The target is the Gp6-like head-tail connector protein from Eubacteriales: MELKELKSRVRVKADTADEEIKGLVAACESDMRMRGIYGTEADPLYAQAIVLYCKANYGYDDNTERFREAYESLRDSMALSGDYSLGVMGYGG

The starting design is a minibinder of 92 residues: SVYRLMKLAFAAQARAEKEISDNIEAYIQLNNLFAALLRDKEKVEEYLKSNDEERKKITKDILRSLGYTELVDEVADIALEILQIAIDELNS

Structure prediction before any mutation:
């Protein structure tokens, strides 16, 4: 998923937001890895998790809490699936 | 498989996101429904063997169990459309 597409999905247009959005993507991936989730943005579930995380953490939004809960719900479901572990992704091999 | 189906469902949702995400409530309900299906293989298998009426009941029951009351009927209709796209892609 390219940065332009991510910004469109999060509804962020400003070029000045690019570094903050990249930082949020890195933070999201770190949070997922803490739960044993290893993947890439080519995977639609992984991409959706990043979108929800960015919506929850970029700027102020009246729906921030709801986006955070949705992110956590998806993240936890991905962790329970077992499809994102290092063994499955081949990183451990 | 259930996991491949749900990946296709989220891909279809991403393609429709511009239309869905303007209704924040529906967007949130839909995401939480799909996350619940992702962790409940038996419910997805039940869904796949069900007719359209049973499928809508399954989705509405999940949404209600998550605490939703408003828009549940409308979100269930959206979910059935997206899941059907995913089923069709899985079988193509």
């Amino acid at each position: 998923m390219e940065l332009k597409e991510l910004k469109s999905r999060v509804r962020v247009k400003a070029d000045t937001a690019d570094e903050e959005i990249k930082g949020l993507v890195a933070a999201c991936e770190s949070d997922m890895r803490m739960r044993g989730i290893y993947g890439t943005e080519a995977d639609p579930l992984y991409a959706q998790a990043i979108v929800l995380y960015c919506k929850a953490n970029y700027g102020y939004d009246d729906n921030t809490e709801r986006f955070r809960e949705a992110y956590e719900s998806l993240r936890d479901s991905m962790a329970l699936s077992g499809d994102y572990s290092l063994g499955v992704m081949g990183y451990g091999g | 498989s259930v996991y491949r189906l749900m990946k296709l469902a989220f891909a279809a949702q991403a393609r429709a996101e511009k239309e869905i995400s303007d209704n924040i409530e529906a967007y949130i309900q839909l995401n939480n429904l799909f996350a619940a299906l992702l962790r409940d293989k038996e419910k997805v298998e039940e869904y796949l063997k069900s007719n359209d009426e049973e499928r809508k009941k399954i989705t509405k029951d999940i949404l209600r169990s998550l605490g939703y009351t408003e828009l549940v009927d409308e979100v269930a209709d959206i979910a059935l459309e997206i899941l059907q796209i995913a089923i069709d892609e899985l079988n193509s």

The site is largely helical. Target residues Pro44, Leu45, Leu52, Phe67, Leu74 and Met78 provide nonpolar surface around the polar Gln48, while Arg9, Arg11, Lys55 and Arg66 supply positive charge and loop residues Asp43 and Asp83 negative charge. The binder meets this surface with its first two helices. All structures and outcomes described here are computed, and none rests on a binding measurement. Each variant edits the binder and is compared with the baseline, the best design up to that point.

## Variant 1: position 10

The edit p.Phe10Tyr adds a hydroxyl to a helix 1 ring that lies against target Pro44, Leu45, Gln48 and Leu74. Predicted affinity rises, and Tyr10 enters the baseline. The ring keeps the same neighbours, so the contacts do not explain the gain, although a hydroxyl may suit this partly polar patch.

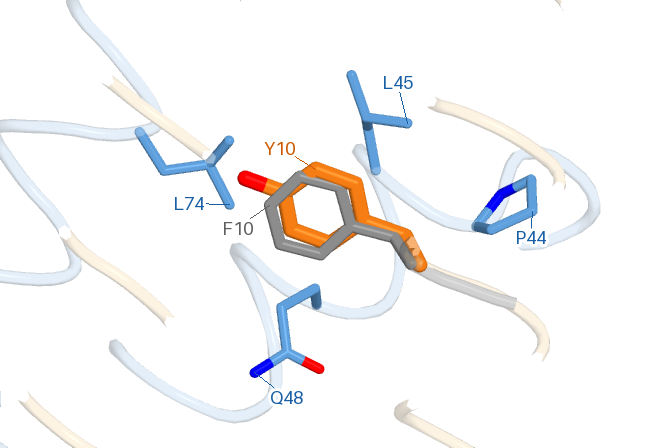
Binder edit p.Phe10Tyr, with the old side chain gray, the new one orange, and target Pro44, Leu45, Gln48 and Leu74 blue. Throughout, dashed lines are the polar contacts of just the one model drawn; the text counts only contacts that most of the models share.

## Variant 2: position 31

In helix 2, p.Asn31Arg replaces an amide that hydrogen-bonds to target Gln48 and touches Leu52. The modelled interface deteriorates sharply, so Asn31 stays. Arginine still touches target Gln48 but loses the hydrogen bond and the Leu52 contact, suggesting that a long, charged side chain fits poorly here.

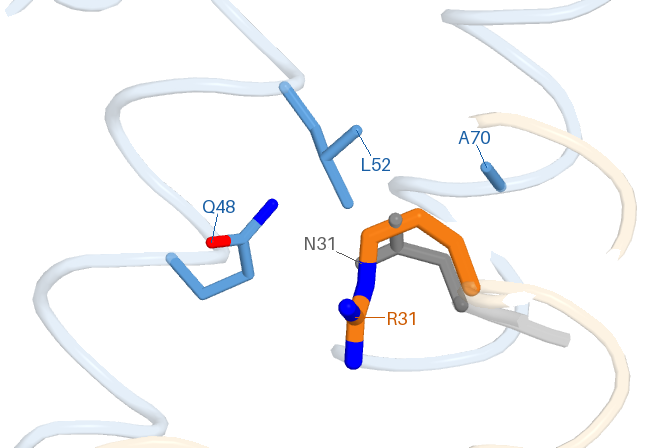
The edit p.Asn31Arg beside target Gln48, Leu52 and Ala70.

## Variant 3: positions 7 and 21

Two helix 1 residues change in p.Lys7Arg/p.Ser21Glu. Lys7 forms a salt bridge with target Asp43 and rests on Pro44 and Leu45, while Ser21 hydrogen-bonds to target Arg11. This variant is predicted to bind more tightly, and both edits are carried forward. Arg7 reproduces the lysine's contacts, and Glu21 forms salt bridges with target Arg11 and Lys55, although binder Lys18 loses a backbone hydrogen bond to Arg11. Better charge pairing is a plausible reason, but neither edit is tested alone.

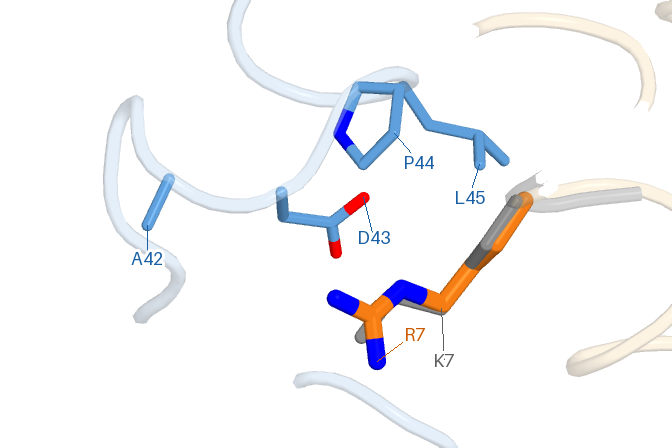
The edit p.Lys7Arg with target Ala42, Asp43, Pro44 and Leu45.

## Variant 4: position 11

With p.Ala11Asp, an acid replaces the helix 1 methyl group that touches target Pro44. Predicted affinity is essentially unchanged, and the baseline keeps alanine. Aspartate meets the same proline and finds no partner for its charge.

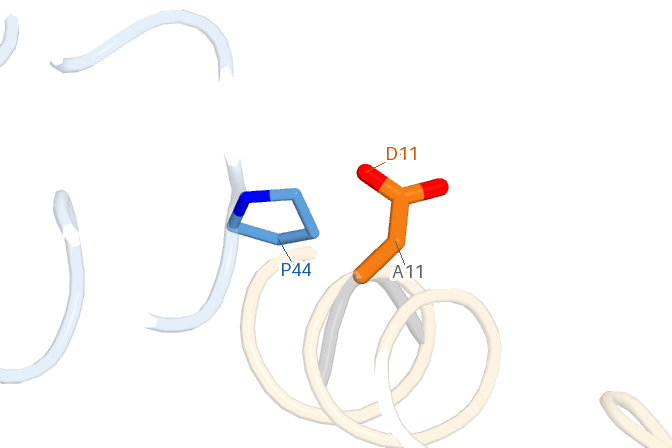
The edit p.Ala11Asp next to target Pro44.

## Variant 5: position 28

The edit p.Ile28Val shortens a helix 2 side chain lying against target Arg66 and Phe67. The modelled interface is about as good as before, and Ile28 remains. Valine reaches only Arg66, which suggests that the contact with Phe67 is dispensable from this position.

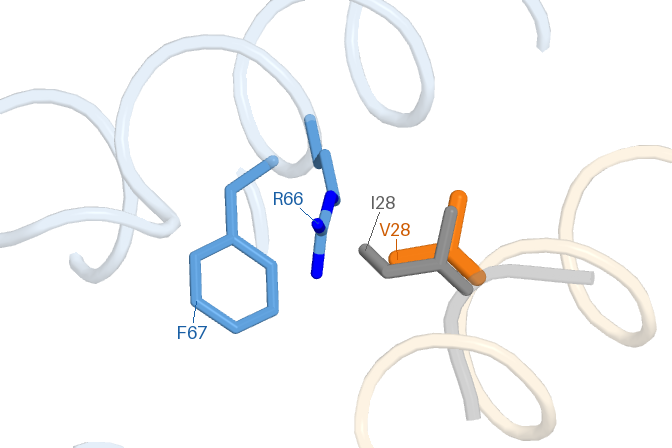
The edit p.Ile28Val with target Arg66 and Phe67.

## Variant 6: position 24

One helical turn away, p.Ile24Val trims a residue touching target Asn63 and Phe67. Predicted affinity holds steady, and the edit is not adopted. Valine retains Asn63 and loses Phe67, perhaps at little cost because binder Tyr27 and Ile28 also cover that ring.

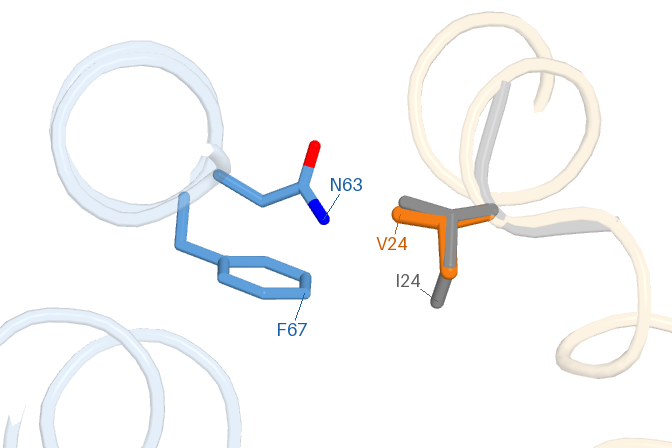
The edit p.Ile24Val with target Asn63 and Phe67.

## Variant 7: positions 27 and 31

The pair p.Tyr27Thr/p.Asn31Leu replaces two helix 2 residues that hydrogen-bond to target Gln48. Tyr27 also touches target Lys55 and Phe67, and Asn31 touches target Leu52. Predicted affinity falls steeply, and both edits are discarded. Thr27 makes no consistent contact, while Leu31 sits against Gln48 and Leu52 without a hydrogen bond. Depriving the glutamine of both partners probably matters, though contacts also shift elsewhere and the two effects cannot be separated.

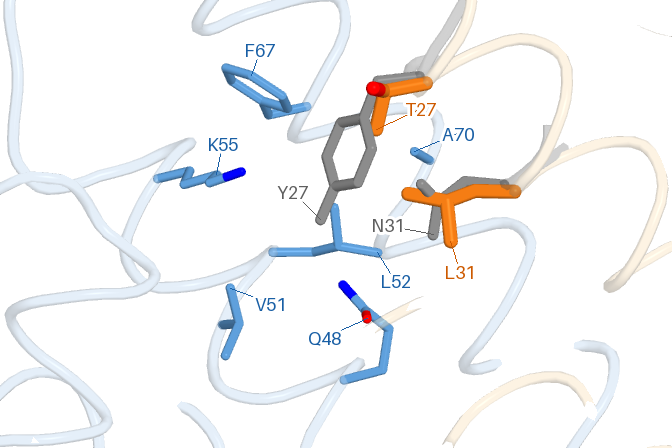
The edits p.Tyr27Thr/p.Asn31Leu among target Gln48, Val51, Leu52, Lys55, Phe67 and Ala70.

## Variant 8: position 3

Near the start of helix 1, p.Tyr3Gln removes a side chain that hydrogen-bonds to target Asp43 and Tyr84 and leans on Asp83 and Tyr84. The edit is expected neither to help nor to hurt, and the baseline stands. Glutamine keeps the Asp83 contact and the bond to Tyr84, so an aromatic ring appears unnecessary.

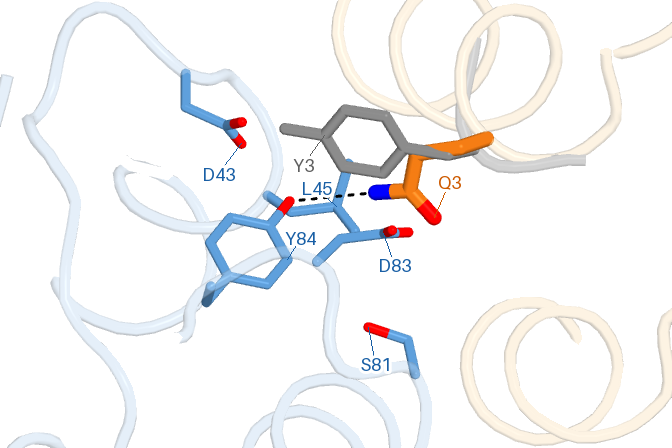
The edit p.Tyr3Gln near target Asp43, Asp83 and Tyr84.

## Variant 9: position 21

The edit p.Glu21Asp shortens the acid that bridges target Arg11 and Lys55. Little changes in predicted affinity, and Glu21 is retained. Aspartate pairs with Arg11 alone, implying that the bridge to Lys55 contributes little.

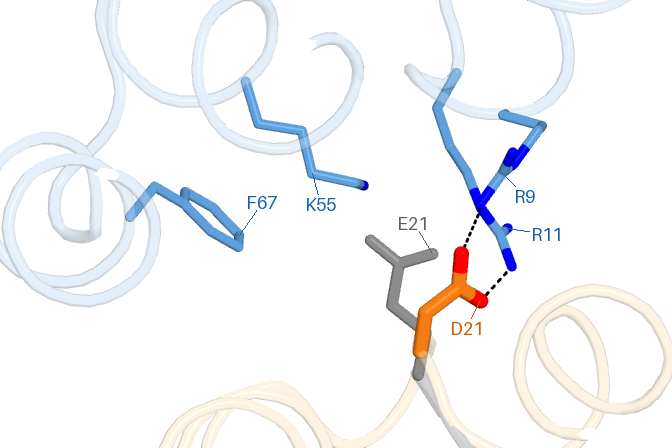
The edit p.Glu21Asp with target Arg9, Arg11, Lys55 and Phe67.

## Variant 10: position 17

In helix 1, p.Glu17Lys reverses the charge of a residue that lies along target Arg9 and forms a salt bridge with it. The variant is predicted to bind far more weakly and is set aside. Lysine scarcely reaches Arg9, and binder Glu21 loses its bridges to target Arg11 and Lys55. Added positive charge probably unsettles pairing across this basic patch.

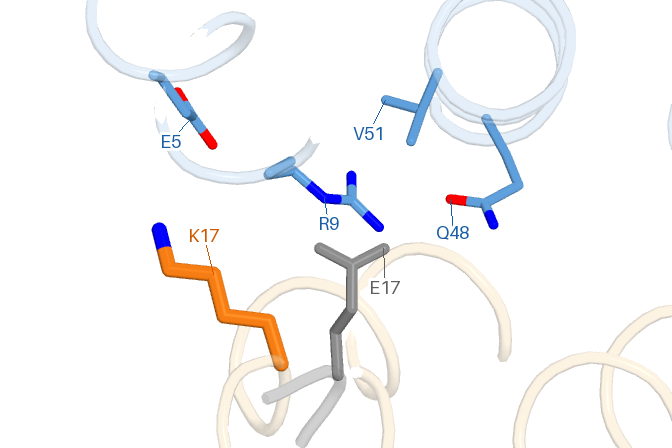
The edit p.Glu17Lys with target Glu5, Arg9, Gln48 and Val51.

## Variant 11: positions 21 and 31

In p.Glu21Asp/p.Asn31Asp, the partner of target Arg11 and Lys55 is shortened, and the amide against target Gln48 and Leu52 becomes an acid. A large fall in predicted affinity follows, and neither edit is kept. Asp21 still pairs with Arg11 and Asp31 preserves the asparagine's contacts, but binder Tyr27 loses its hydrogen bond to Gln48. Because p.Glu21Asp alone is neutral, suspicion falls on Asp31, whose charge may be costly to shield from water.

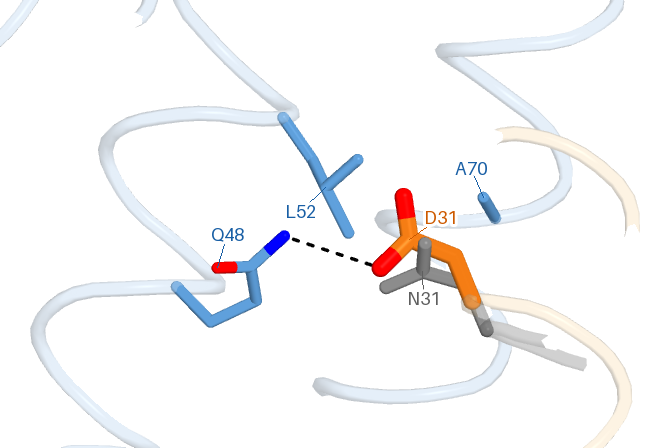
The edit p.Asn31Asp beside target Gln48, Leu52 and Ala70.

## Variant 12: position 17

The edit p.Glu17Ser exchanges the acidic partner of target Arg9 for a small, neutral residue. It is expected to hurt, so Glu17 stays. Serine makes almost no contact with Arg9, and binder Glu21 switches its salt bridge from target Arg11 to Arg9. Losing the acid thus seems costly even when no positive charge is introduced.

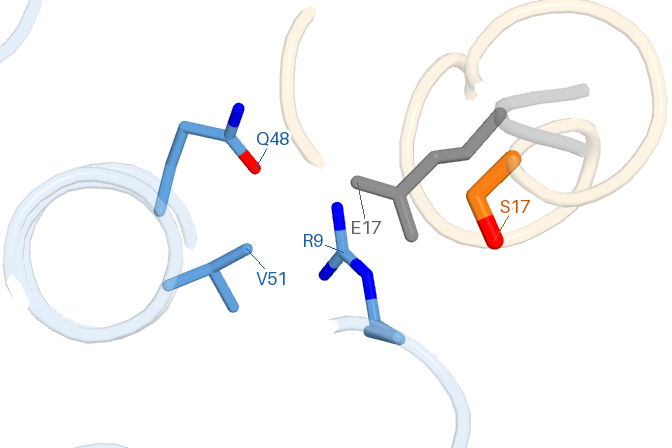
The edit p.Glu17Ser with target Arg9, Gln48 and Val51.

## Variant 13: positions 11 and 21

The pair p.Ala11Phe/p.Glu21His enlarges the residue on target Pro44 and replaces the acid bridging target Arg11 and Lys55. The modelled interface deteriorates, leaving the baseline as it is. Phe11 touches only the proline, while His21 touches both basic residues and hydrogen-bonds to Lys55. The missing salt bridges may be responsible, but so may the bulk at position 11.

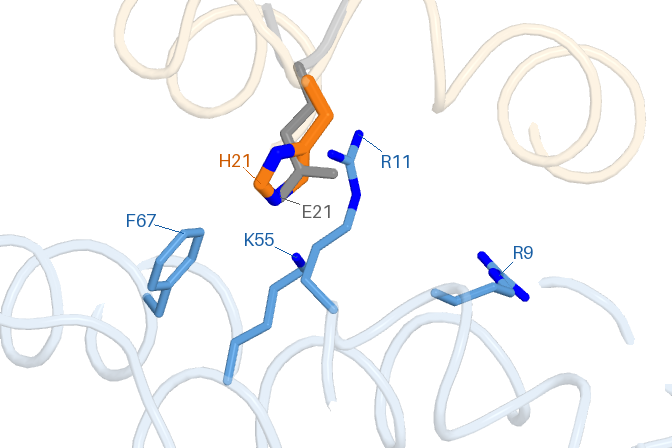
The edit p.Glu21His with target Arg9, Arg11, Lys55 and Phe67.

## Variant 14: position 17

With p.Glu17Arg, arginine replaces the glutamate paired with target Arg9. Predicted affinity falls a long way, and the edit is rejected. Arg17 lies against Arg9, bringing like charges together, and binder Glu21 again leaves target Arg11 for Arg9. Both basic replacements fare worse than serine, consistent with repulsion adding to the cost of a lost salt bridge.

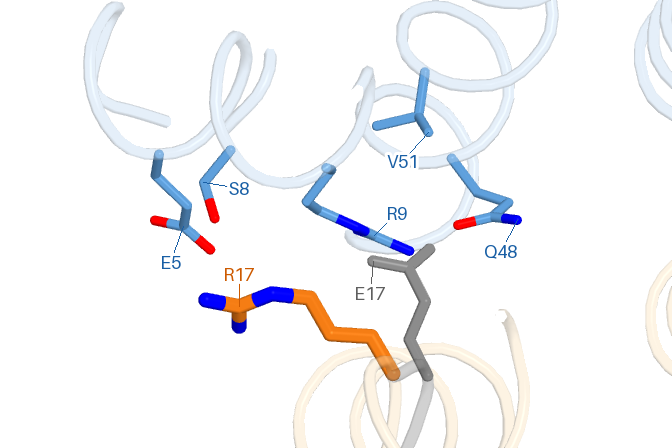
The edit p.Glu17Arg among target Glu5, Ser8, Arg9, Gln48 and Val51.

## Variant 15: position 3

The edit p.Tyr3Val puts a small, branched residue in place of the tyrosine contacting target Asp43, Asp83 and Tyr84. The modelled interface improves, and Val3 joins the baseline. Valine touches Asp83 and Tyr84 without hydrogen bonds, while binder Arg7 leaves target Leu45, settles against Asp43 and hydrogen-bonds to Tyr84. Valine may free that polar site for the arginine, whereas tyrosine and glutamine each bond to Tyr84 themselves.

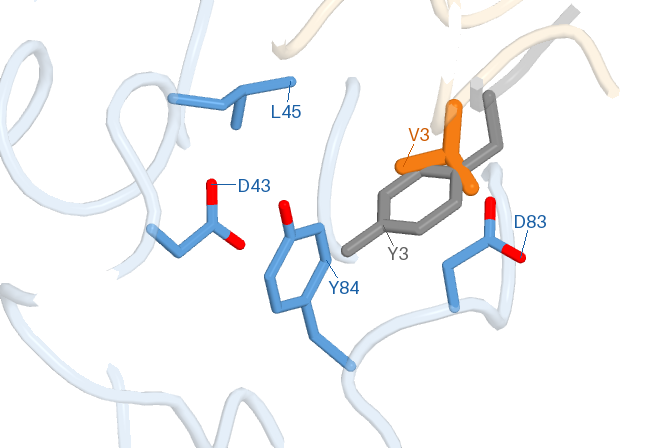
The edit p.Tyr3Val near target Asp43, Leu45, Asp83 and Tyr84.

## Variant 16: position 38

In helix 2, p.Leu38Arg changes a residue nestled among target Leu45, Ser77, Met78 and Ser81. Much weaker binding is predicted, so Leu38 remains. Arginine gains a hydrogen bond to target Ser81 and a salt bridge with Asp83 but loses Met78, and binder Val3 and Arg7 both lose target Tyr84. The new polar contacts apparently cannot repay the disturbed packing.

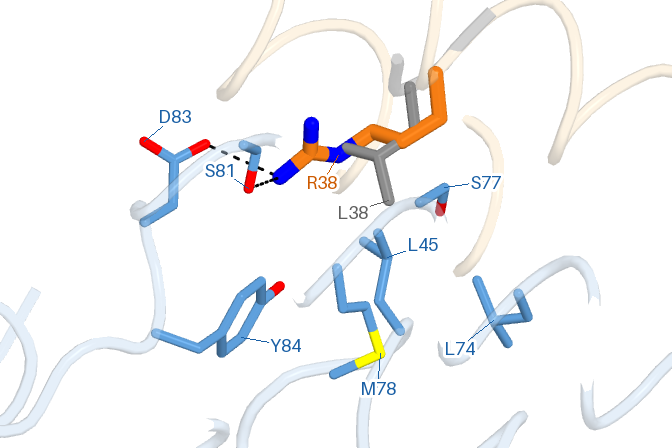
The edit p.Leu38Arg among target Leu45, Ser77, Met78, Ser81, Asp83 and Tyr84.

## Variant 17: position 11

The edit p.Ala11Asn places an amide where alanine meets target Pro44. Predicted affinity falls, and alanine is kept. Asparagine still touches the proline, but binder Val3 loses target Tyr84 and binder Leu38 loses target Ser81. Since the similarly sized aspartate is tolerated on an earlier baseline, size and local contacts offer no clear explanation.

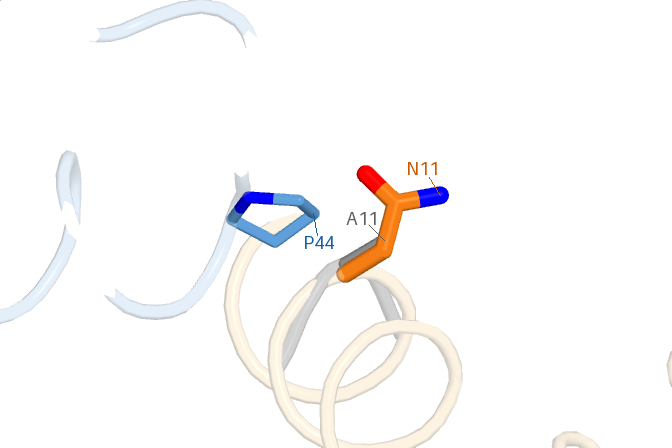
The edit p.Ala11Asn next to target Pro44.

## Variant 18: position 25

On helix 2, p.Glu25Asp shortens the acid paired with target Arg66. The variant is predicted to bind about as tightly as the baseline, which keeps Glu25. Aspartate forms the same salt bridge, so either length seems adequate.

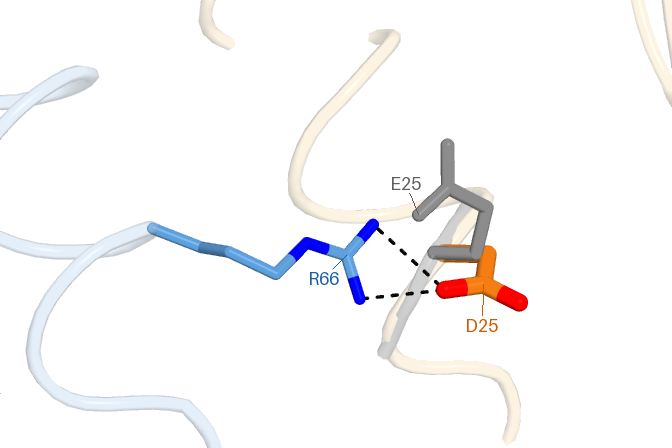
The edit p.Glu25Asp beside target Arg66.

## Variant 19: position 14

The edit p.Ala14Ile enlarges a helix 1 residue that only grazes target Arg9. It is expected to hurt and is not adopted. Isoleucine rests against target Arg9 and Pro44, and binder Arg7 and Asn32 gain contacts, yet binder Val3 and Leu38 lose target Tyr84 and Ser81, respectively. The added bulk may shift how the helices sit.

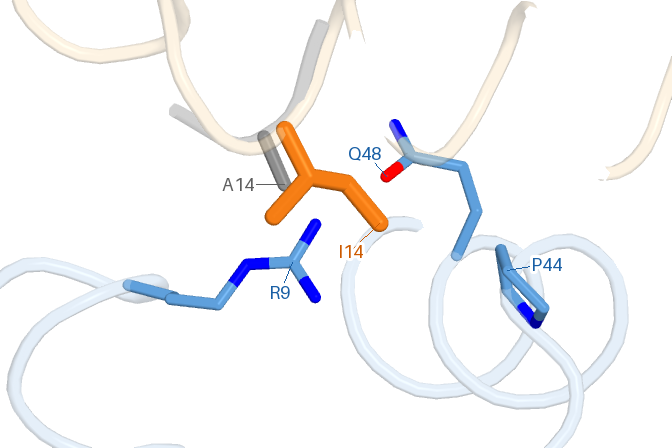
The edit p.Ala14Ile with target Arg9, Pro44 and Gln48.

## The design and its interface

The best design is variant 15, which carries p.Tyr3Val/p.Lys7Arg/p.Phe10Tyr/p.Ser21Glu: SVVRLMRLAYAAQARAEKEIEDNIEAYIQLNNLFAALLRDKEKVEEYLKSNDEERKKITKDILRSLGYTELVDEVADIALEILQIAIDELNS

It is predicted to bind far more tightly than the starting design, and its interface is modelled with confidence.

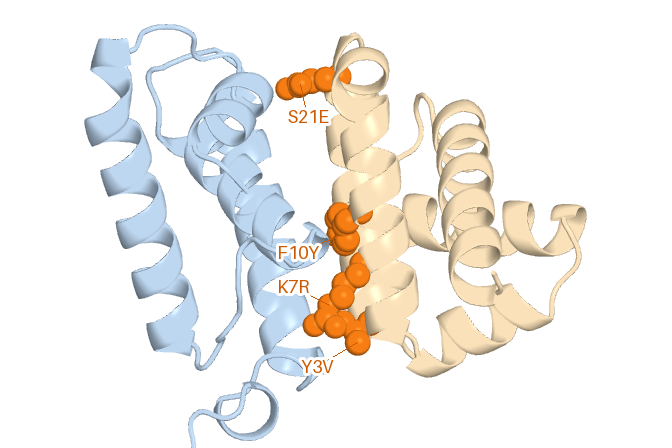
The whole final complex, with the target pale blue, the binder pale orange and the side chains that differ from the start shown as orange spheres.

Along binder helix 1, the predictions favor acids facing the target's basic patch: glutamate at position 17 for Arg9, and glutamate or aspartate at 21 for Arg11. They prefer tyrosine to phenylalanine at 10, against target Pro44, Leu45, Gln48 and Leu74. Valine is favored at 3, alongside an Arg7 that engages target Asp43 and Tyr84, although the arginine's own contribution is not isolated.

On helix 2, they favor keeping Tyr27 and a neutral Asn31 as hydrogen-bond partners for target Gln48, and a hydrophobic Leu38 against target Leu45 and Met78. Binder positions 24, 25 and 28 are more forgiving, each accepting a shorter side chain of the same kind. The changes predicted to be worth avoiding are loss of the acid at 17, above all to a basic residue, charge at 31, arginine at 38, asparagine at 11 and the bulk of isoleucine at 14. As positions 14 and 38 show, a new contact does not by itself raise predicted affinity.